Target: tail completion protein, or possibly one domain of it: MIKNQEETTLYKLLNAFVVYGDENFQINSTVIGPTEEMDVEKMDASLFPILFINPSTASIDKGEADISIELIIATLQPNDLKSRTYVLSNMFYVMKDIIALGHNHAYDDTKFIPRCTMELPVSLDPFTARFENMLVGWSTQLTFGVDNTNDVCLIPMS

Starting nanobody, numbered sequentially along the chain like the target: QVQLQESGGGSVQAGGSLRLSCVASGSSFIFLNMDWYRQAPGKQRELVAGIFFGGDTDYGDFVKGRFTISRDNAKNTVYLQMDSLKPEDTAVYYCAASRFRTKDRKNDYWGHGTQVTVSS

Modelled complex:
Amino acid sequence: MIKNQEETTLYKLLNAFVVYGDENFQINSTVIGPTEEMDVEKMDASLFPILFINPSTASIDKGEADISIELIIATLQPNDLKSRTYVLSNMFYVMKDIIALGHNHAYDDTKFIPRCTMELPVSLDPFTARFENMLVGWSTQLTFGVDNTNDVCLIPMS
Amino acid sequence: QVQLQESGGGSVQAGGSLRLSCVASGSSFIFLNMDWYRQAPGKQRELVAGIFFGGDTDYGDFVKGRFTISRDNAKNTVYLQMDSLKPEDTAVYYCAASRFRTKDRKNDYWGHGTQVTVSS
Repeated sequence: MIKNQEETTLYKLLNAFVVYGDENFQINSTVIGPTEEMDVEKMDASLFPILFINPSTASIDKGEADISIELIIATLQPNDLKSRTYVLSNMFYVMKDIIALGHNHAYDDTKFIPRCTMELPVSLDPFTARFENMLVGWSTQLTFGVDNTNDVCLIPMS
Repeated sequence: QVQLQESGGGSVQAGGSLRLSCVASGSSFIFLNMDWYRQAPGKQRELVAGIFFGGDTDYGDFVKGRFTISRDNAKNTVYLQMDSLKPEDTAVYYCAASRFRTKDRKNDYWGHGTQVTVSS
């Protein structure tokens, strides 16, 4: 077996959302990893709007496996309180586009993601005081069901 | 914090090959986007090659297929294979990294550089 971490289902799923964020003109940066490790005060303003992509949970049951990721679209708290609602509205549409890409590409397994199905409905939760009151945006959990036929992460072997 | 250490530089005749390595220590390497830059005396630093988290790559226009970037996540290392070297490739080569994939390609961490000299 050839060792190849890039072929795991979780790895491909995370990468797909990194690419979706990079291709969206309204997203200036994407990042993988727990948001608790981010020091938002030290982050350059040019990084925003930012898409955070966090692996979340996985479950295995007979017949299928579920893999969940958390997406957070966030931008800097506007100086003007009237602008907050406008920014939330814009960030909602940005997140909606990202979710739609994940749904469409999960259904079409000729691309980045192996055979898996994104679960619907998807709930989006707004925030206006997260990250030490510096950011506003939306968060969501996406869950992908994976068929239990040999469609699991490849284990690298030498 | 991430520390980057380049190696593999040196002198080579035109037409020759070199392989640069950059070893990362500190934060999780697998999530880093990694770039190679170069800077010749009197010139601006320029992108040579980049490899993103997921493995997709891009190259500076001047590379024209002569260089290949790759990564080995098990060894926390990124490589630059340089083939068909020309005297104009003479420069200090820098490894750079960021946790963020950005439109304007900002890097948070930089190595100290390794000299590559290509003689005619």

All structures and binding changes here are computed predictions, not experimental observations.

## Mutant 1: positions 32 and 99

Computed with glutamine in place of Leu32 and proline in place of Arg99, the binder comes out about level with the starting design in binding. Position 32, in CDR1, has no steady hold on the target with either side chain. In CDR3, Arg99 only grazes the target's Thr30 to Gly33, Glu37 and Met38, while proline rests against Val31. Little seems to be at stake in either exchange. The starting design remains the reference.

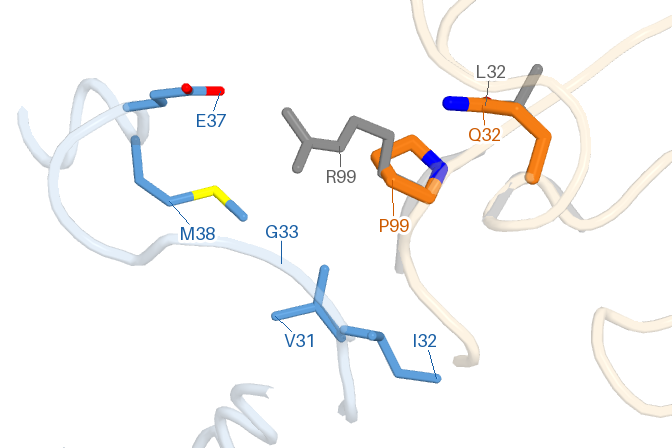
Proline in place of Arg99 and glutamine in place of Leu32 near the target's Val31, Ile32 and Glu37, with old side chains gray, new ones orange and target residues blue. These views use one predicted model apiece and draw its polar contacts as dashes; some don't hold up in repeat predictions, and the text doesn't count them.

## Mutant 2: positions 100 and 102

The binder takes aspartate in place of Phe100 and glutamine in place of Thr102, and a large impairment of binding is predicted. In the reference, Phe100 fills a hydrophobic patch formed by the target's Val31, Met38, Met43, Leu47 and Ile50, and Thr102 lies against its Ser29. The mutant cannot be placed reliably on the target. Burying a carboxylate among nonpolar side chains is a likely cause, though the glutamine may contribute. Both are dropped.

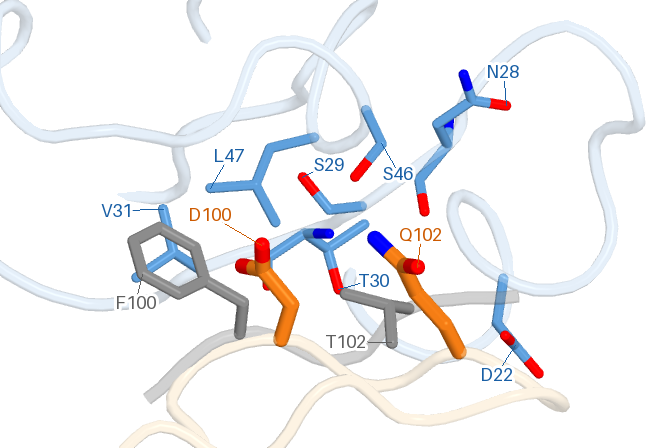
Aspartate in place of Phe100 and glutamine in place of Thr102, overlaid on the reference pose by the target's Ser29, Val31 and Leu47.

## Mutant 3: positions 56 and 106

With glutamate in place of Asp56 and arginine in place of Lys106, predicted affinity improves. Asp56, in CDR2, only brushes the target's Asn15, and glutamate makes no lasting contact. In CDR3, Lys106 forms a salt bridge with the target's Asp44 and a hydrogen bond with Ser46. Arginine keeps the bridge and trades the hydrogen bond for packing against Leu47. Its broad, flat end may suit a spot where charge borders hydrophobic surface, but neither substitution is tested alone. This mutant becomes the reference.

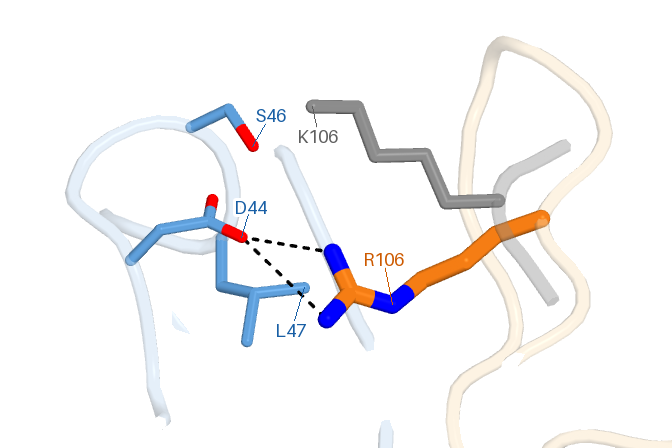
Arginine in place of Lys106, with the target's Asp44, Ser46 and Leu47.

## Mutant 4: positions 99 and 106

Threonine in place of Arg99, with phenylalanine in place of Arg106, sharply diminishes computed affinity. In the current reference, Arg99 hydrogen-bonds to the backbone of the target's Ile32 and pairs with Glu37, whereas threonine only skims Thr30 and Val31. Phe106 still meets the target's Leu47 but has no charge to offer Asp44. The binder's Phe100 also loses Ile50. New contacts elsewhere, including binder Asn73 with target Glu6, apparently cannot offset the lost salt bridges. The reference stands.

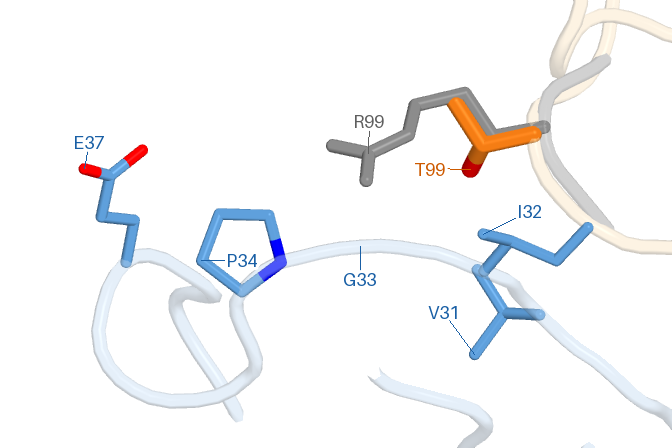
Threonine in place of Arg99, near the target's Val31, Ile32 and Glu37.

## Mutant 5: positions 31 and 100

In this model, isoleucine in place of Phe31 and tyrosine in place of Phe100 appear to leave the binder better at binding. Tyrosine keeps the ring against the target's Val31, Met43, Leu47 and Ile50, and adds Met38, which the reference's phenylalanine misses. Ile31 gives up Phe31's contact with the target's Ile32, but the rest of CDR1 engages: Ile30 meets target Ile32, Leu32 meets Val18, and Ser28 hydrogen-bonds to Glu37. The binder's Phe53 loses Leu14, and Arg99 loses its bridge to Glu37. The gain could come from fuller coverage of the patch, a resettled CDR1, or both. The pair enters the reference.

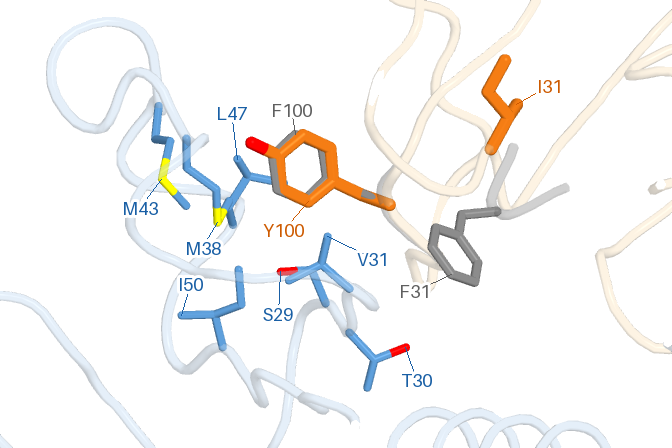
Tyrosine in place of Phe100 and isoleucine in place of Phe31, with the target's Val31, Met38, Met43, Leu47 and Ile50.

## Mutant 6: positions 101 and 106

Given phenylalanine in place of Arg101 and lysine in place of Arg106, the mutant is expected to fall far short of the reference in binding. Arg101 lies against the target's helix at Val18 and Asp22, forms a salt bridge with Asp22, and bonds backbone to backbone with strand residue Thr30. No dependable pose emerges for the mutant. Since lysine at 106 reaches the target's Asp44 in the starting design, the uncharged ring at 101 is the stronger suspect. Neither is kept.

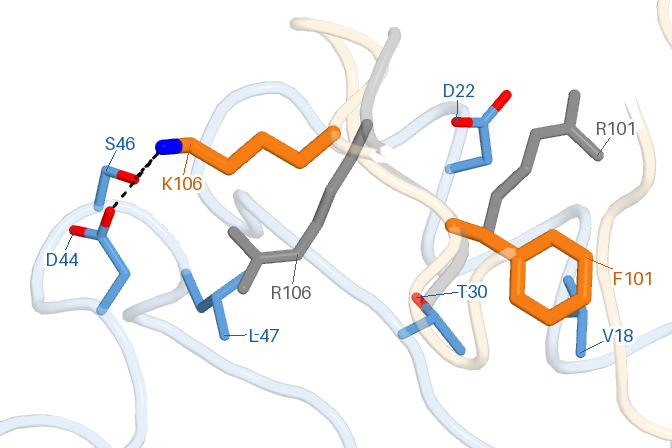
Phenylalanine in place of Arg101 and lysine in place of Arg106, with the target's Val18, Asp22, Asp44 and Leu47.

## Mutant 7: positions 101 and 102

The calculation for tyrosine in place of Arg101 and glycine in place of Thr102 is strongly negative for binding. The binder's position on the target becomes uncertain. Tyrosine cannot reproduce the salt bridge to the target's Asp22, while glycine removes the side chain that touches Ser29 and may loosen CDR3. The reference is unchanged.

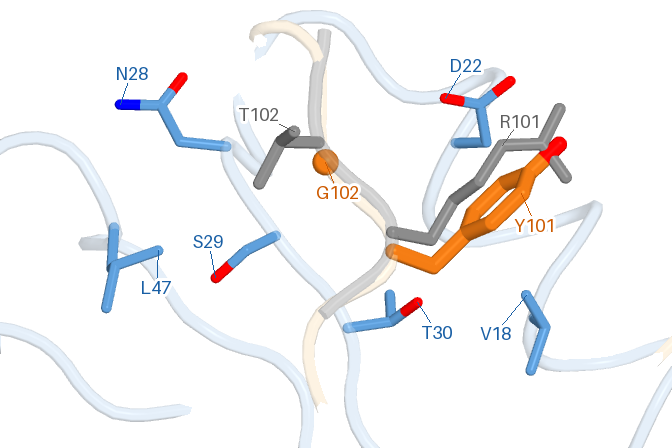
Tyrosine in place of Arg101 and glycine in place of Thr102, near the target's Val18, Asp22 and Ser29.

## Mutant 8: positions 28 and 103

The binder receives lysine in place of Ser28 and tyrosine in place of Lys103, and a steep loss of binding is predicted. In the reference, Ser28 hydrogen-bonds to the target's Glu37. Lys103 bonds to the backbone of the target's Gly21, Asp22, Asn24 and Ile27, where a helix gives way to a loop. An ammonium group suits such a cluster of carbonyl oxygens, and a phenol probably does not. With no trustworthy pose, however, the cause stays open. Both are discarded.

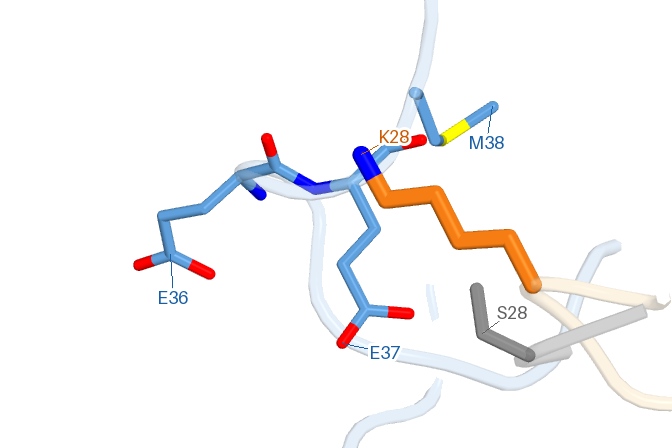
Lysine in place of Ser28, overlaid on the reference pose beside the target's Glu36, Glu37 and Met38.

## Mutant 9: positions 99 and 101

For phenylalanine in place of Arg99 and tyrosine in place of Arg101, predicted affinity is severely compromised. Arg99 rests on the target's Val31 and Met38 in the reference, but the mutant docks too uncertainly to show whether a ring could do the same. Once more, an aromatic residue at 101 coincides with an unsettled pose, suggesting that the target's Asp22 needs its charged partner. The reference is retained.

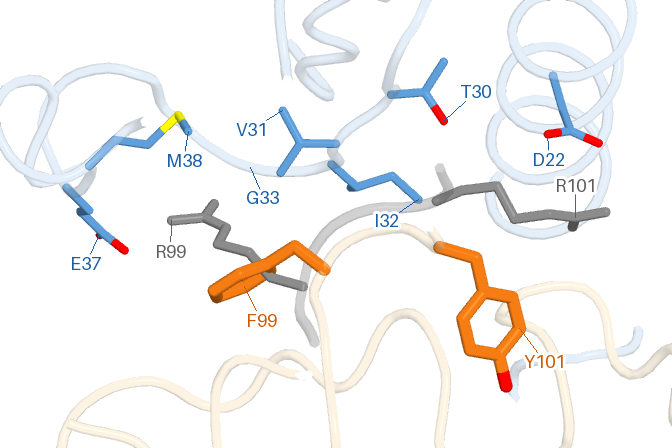
Tyrosine in place of Arg101 and phenylalanine in place of Arg99, overlaid on the reference pose near the target's Asp22, Val31 and Met38.

## Mutant 10: positions 32 and 99

Glutamine in place of Leu32 and proline in place of Arg99, now made on the current reference, improve computed affinity. Leu32 touches the target's Val18, Val31 and Ile32, and glutamine keeps only Val18. Proline swaps Arg99's packing on Val31 and Met38 for a light touch on Thr30 and Val31, while the binder's Ser28 now also packs against Glu37. These mostly thinner contacts do not explain the gain, although proline may steady CDR3. The same pair is neutral in mutant 1, so its value seems to depend on the surrounding sequence. This mutant becomes the reference.

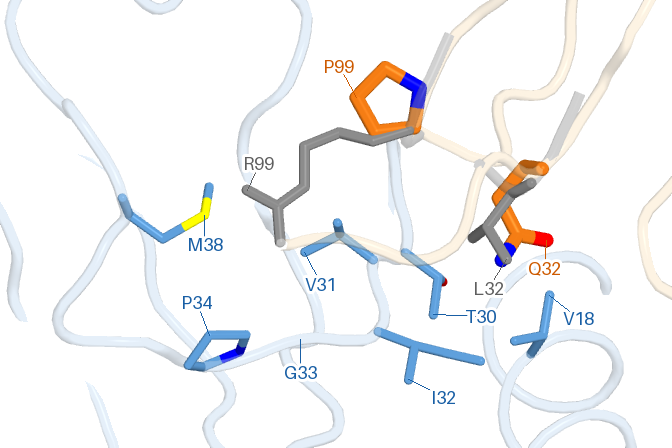
Glutamine in place of Leu32 and proline in place of Arg99, with the target's Val18, Thr30, Val31, Ile32 and Met38.

## Mutant 11: positions 28 and 102

As modelled, lysine in place of Ser28 and histidine in place of Thr102 leave binding about where it was. Lysine converts the hydrogen bond with the target's Glu37 into a salt bridge. Histidine keeps the target's Ser29, reaches Leu47 and hydrogen-bonds to the backbone of Ser46. The added contacts bring no net benefit, perhaps because ordering and desolvating larger side chains has a cost. The tolerance of Lys28 here points toward Tyr103 as the trouble in mutant 8. Neither substitution is carried forward.

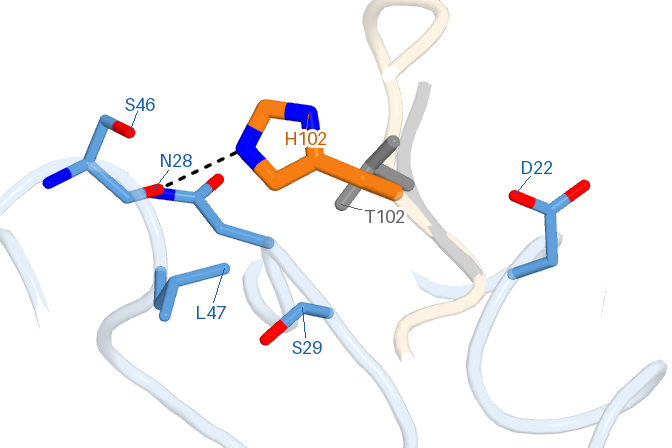
Histidine in place of Thr102, with the target's Ser29, Ser46 and Leu47.

## Mutant 12: positions 54 and 103

Given leucine in place of Gly54 and tyrosine in place of Lys103, binding is expected to fall well below the reference's. Leucine, in CDR2, firms up a faint contact with the target's Asn15. Tyr103, however, forfeits lysine's backbone hydrogen bonds and finds no stable partner. The binder's Gln32 also loses target Val18, and Phe53 loses Ile32. The vacated carbonyl cluster is a plausible cause, though leucine may also disturb CDR2. The reference stays.

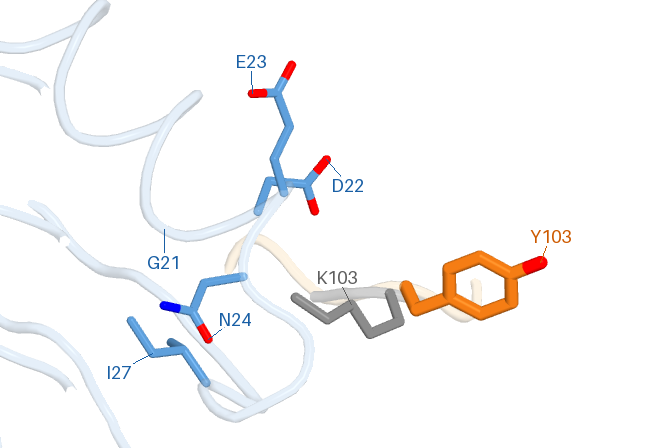
Tyrosine in place of Lys103, near the target's Gly21, Asp22, Asn24 and Ile27.

## Mutant 13: positions 100 and 102

Computed against the reference, histidine in place of Tyr100 with isoleucine in place of Thr102 is heavily negative for binding. The smaller, more polar ring keeps the target's Val31, Met43 and Leu47 but no longer reaches Ile50. Ile102 leaves the target's Ser29 for Leu47, which the binder's Arg106 then loses. The hydrophobic patch is probably less well filled, and isoleucine may displace a useful neighbor. Both are dropped.

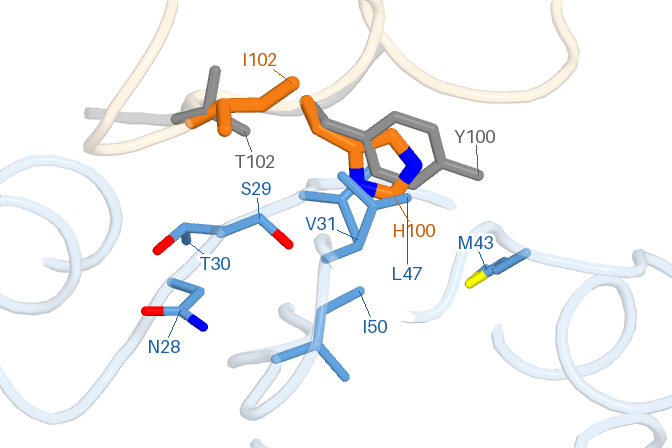
Histidine in place of Tyr100 and isoleucine in place of Thr102, with the target's Ser29, Val31, Met43, Leu47 and Ile50.

## Mutant 14: positions 28 and 103

The binder carries alanine in place of Ser28 and phenylalanine in place of Lys103, and the predicted result is weaker binding. Alanine still touches the target's Glu37 but cannot hydrogen-bond to it. Phe103 exchanges lysine's backbone bonds for packing against the target's Phe25. That aromatic contact may explain why the drop is milder than in the tyrosine mutants. The reference holds.

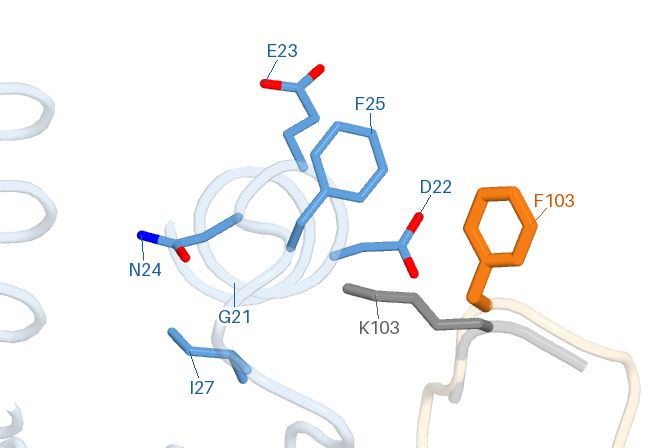
Phenylalanine in place of Lys103, with the target's Gly21, Asp22, Asn24, Phe25 and Ile27.

## Mutant 15: positions 101 and 103

With asparagine in place of Arg101 and leucine in place of Lys103, predicted affinity is badly compromised. Asparagine preserves the target's Val18 contact and the backbone bond to Thr30, but offers Asp22 only a neutral hydrogen bond. Leu103 has no persistent contact. The binder's Gln32 also loses Val18, and Arg106 loses its bridge to Asp44. Removing both positive charges from this acidic, carbonyl-rich region seems to loosen the wider interface. Neither is kept.

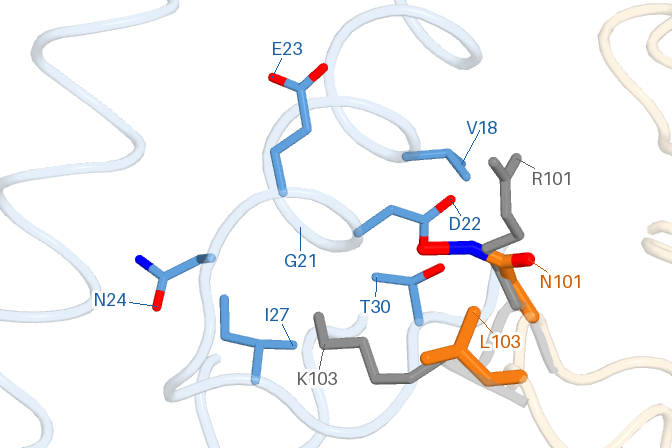
Asparagine in place of Arg101 and leucine in place of Lys103, with the target's Val18, Gly21, Asp22, Asn24, Ile27 and Thr30.

## Final design

Mutant 10 is the best design overall, carrying Ile31, Gln32, Glu56, Pro99, Tyr100 and Arg106. Its interface is modelled with confidence, and it is predicted to bind far better than the starting nanobody.

Final sequence: QVQLQESGGGSVQAGGSLRLSCVASGSSFIIQNMDWYRQAPGKQRELVAGIFFGGETDYGDFVKGRFTISRDNAKNTVYLQMDSLKPEDTAVYYCAASPYRTKDRRNDYWGHGTQVTVSS

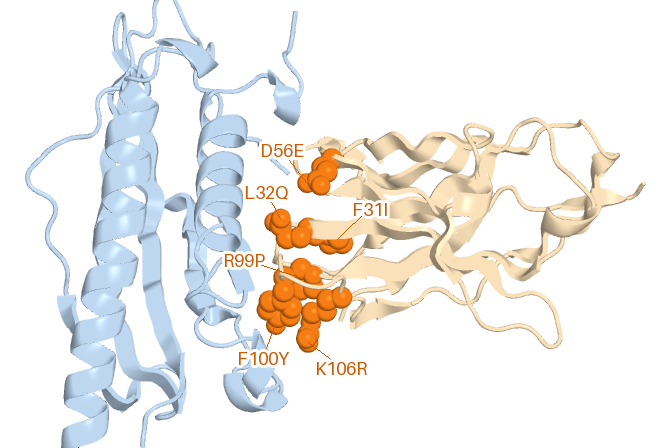
The final complex, with the target pale blue, the binder pale orange and side chains that differ from the start as orange spheres.

## What this target wants

The predictions favor a CDR3 that combines a large aromatic ring with well-placed positive charges. Tyrosine or phenylalanine at 100 covers the target's Val31, Met43, Leu47 and Ile50. Arg101 pairs with Asp22 while its backbone bonds to Thr30, and Lys103 meets the backbone of Gly21, Asp22, Asn24 and Ile27. A basic residue at 106 pairs with Asp44, with arginine also reaching Leu47. Threonine or histidine at 102 keeps the contact with Ser29, and proline fits at 99 in the final sequence.

The other loops add mostly nonpolar support. Binder Phe29 lies across the target's Val31, Gly33, Pro34, Glu37 and Met38, Ile30 packs and bonds with Ile32, and Phe53 covers Tyr11, Asn15 and Ile32, though none of these binder positions is varied. Gln32 touches the target's Val18, and serine or lysine at 28 gives Glu37 a polar partner.

The predictions disfavor smaller polar or acidic residues at 100 and uncharged replacements at 101, 103 or 106, even where new packing appears. Because every mutant combines substitutions, these preferences are inferred from recurring patterns rather than isolated effects.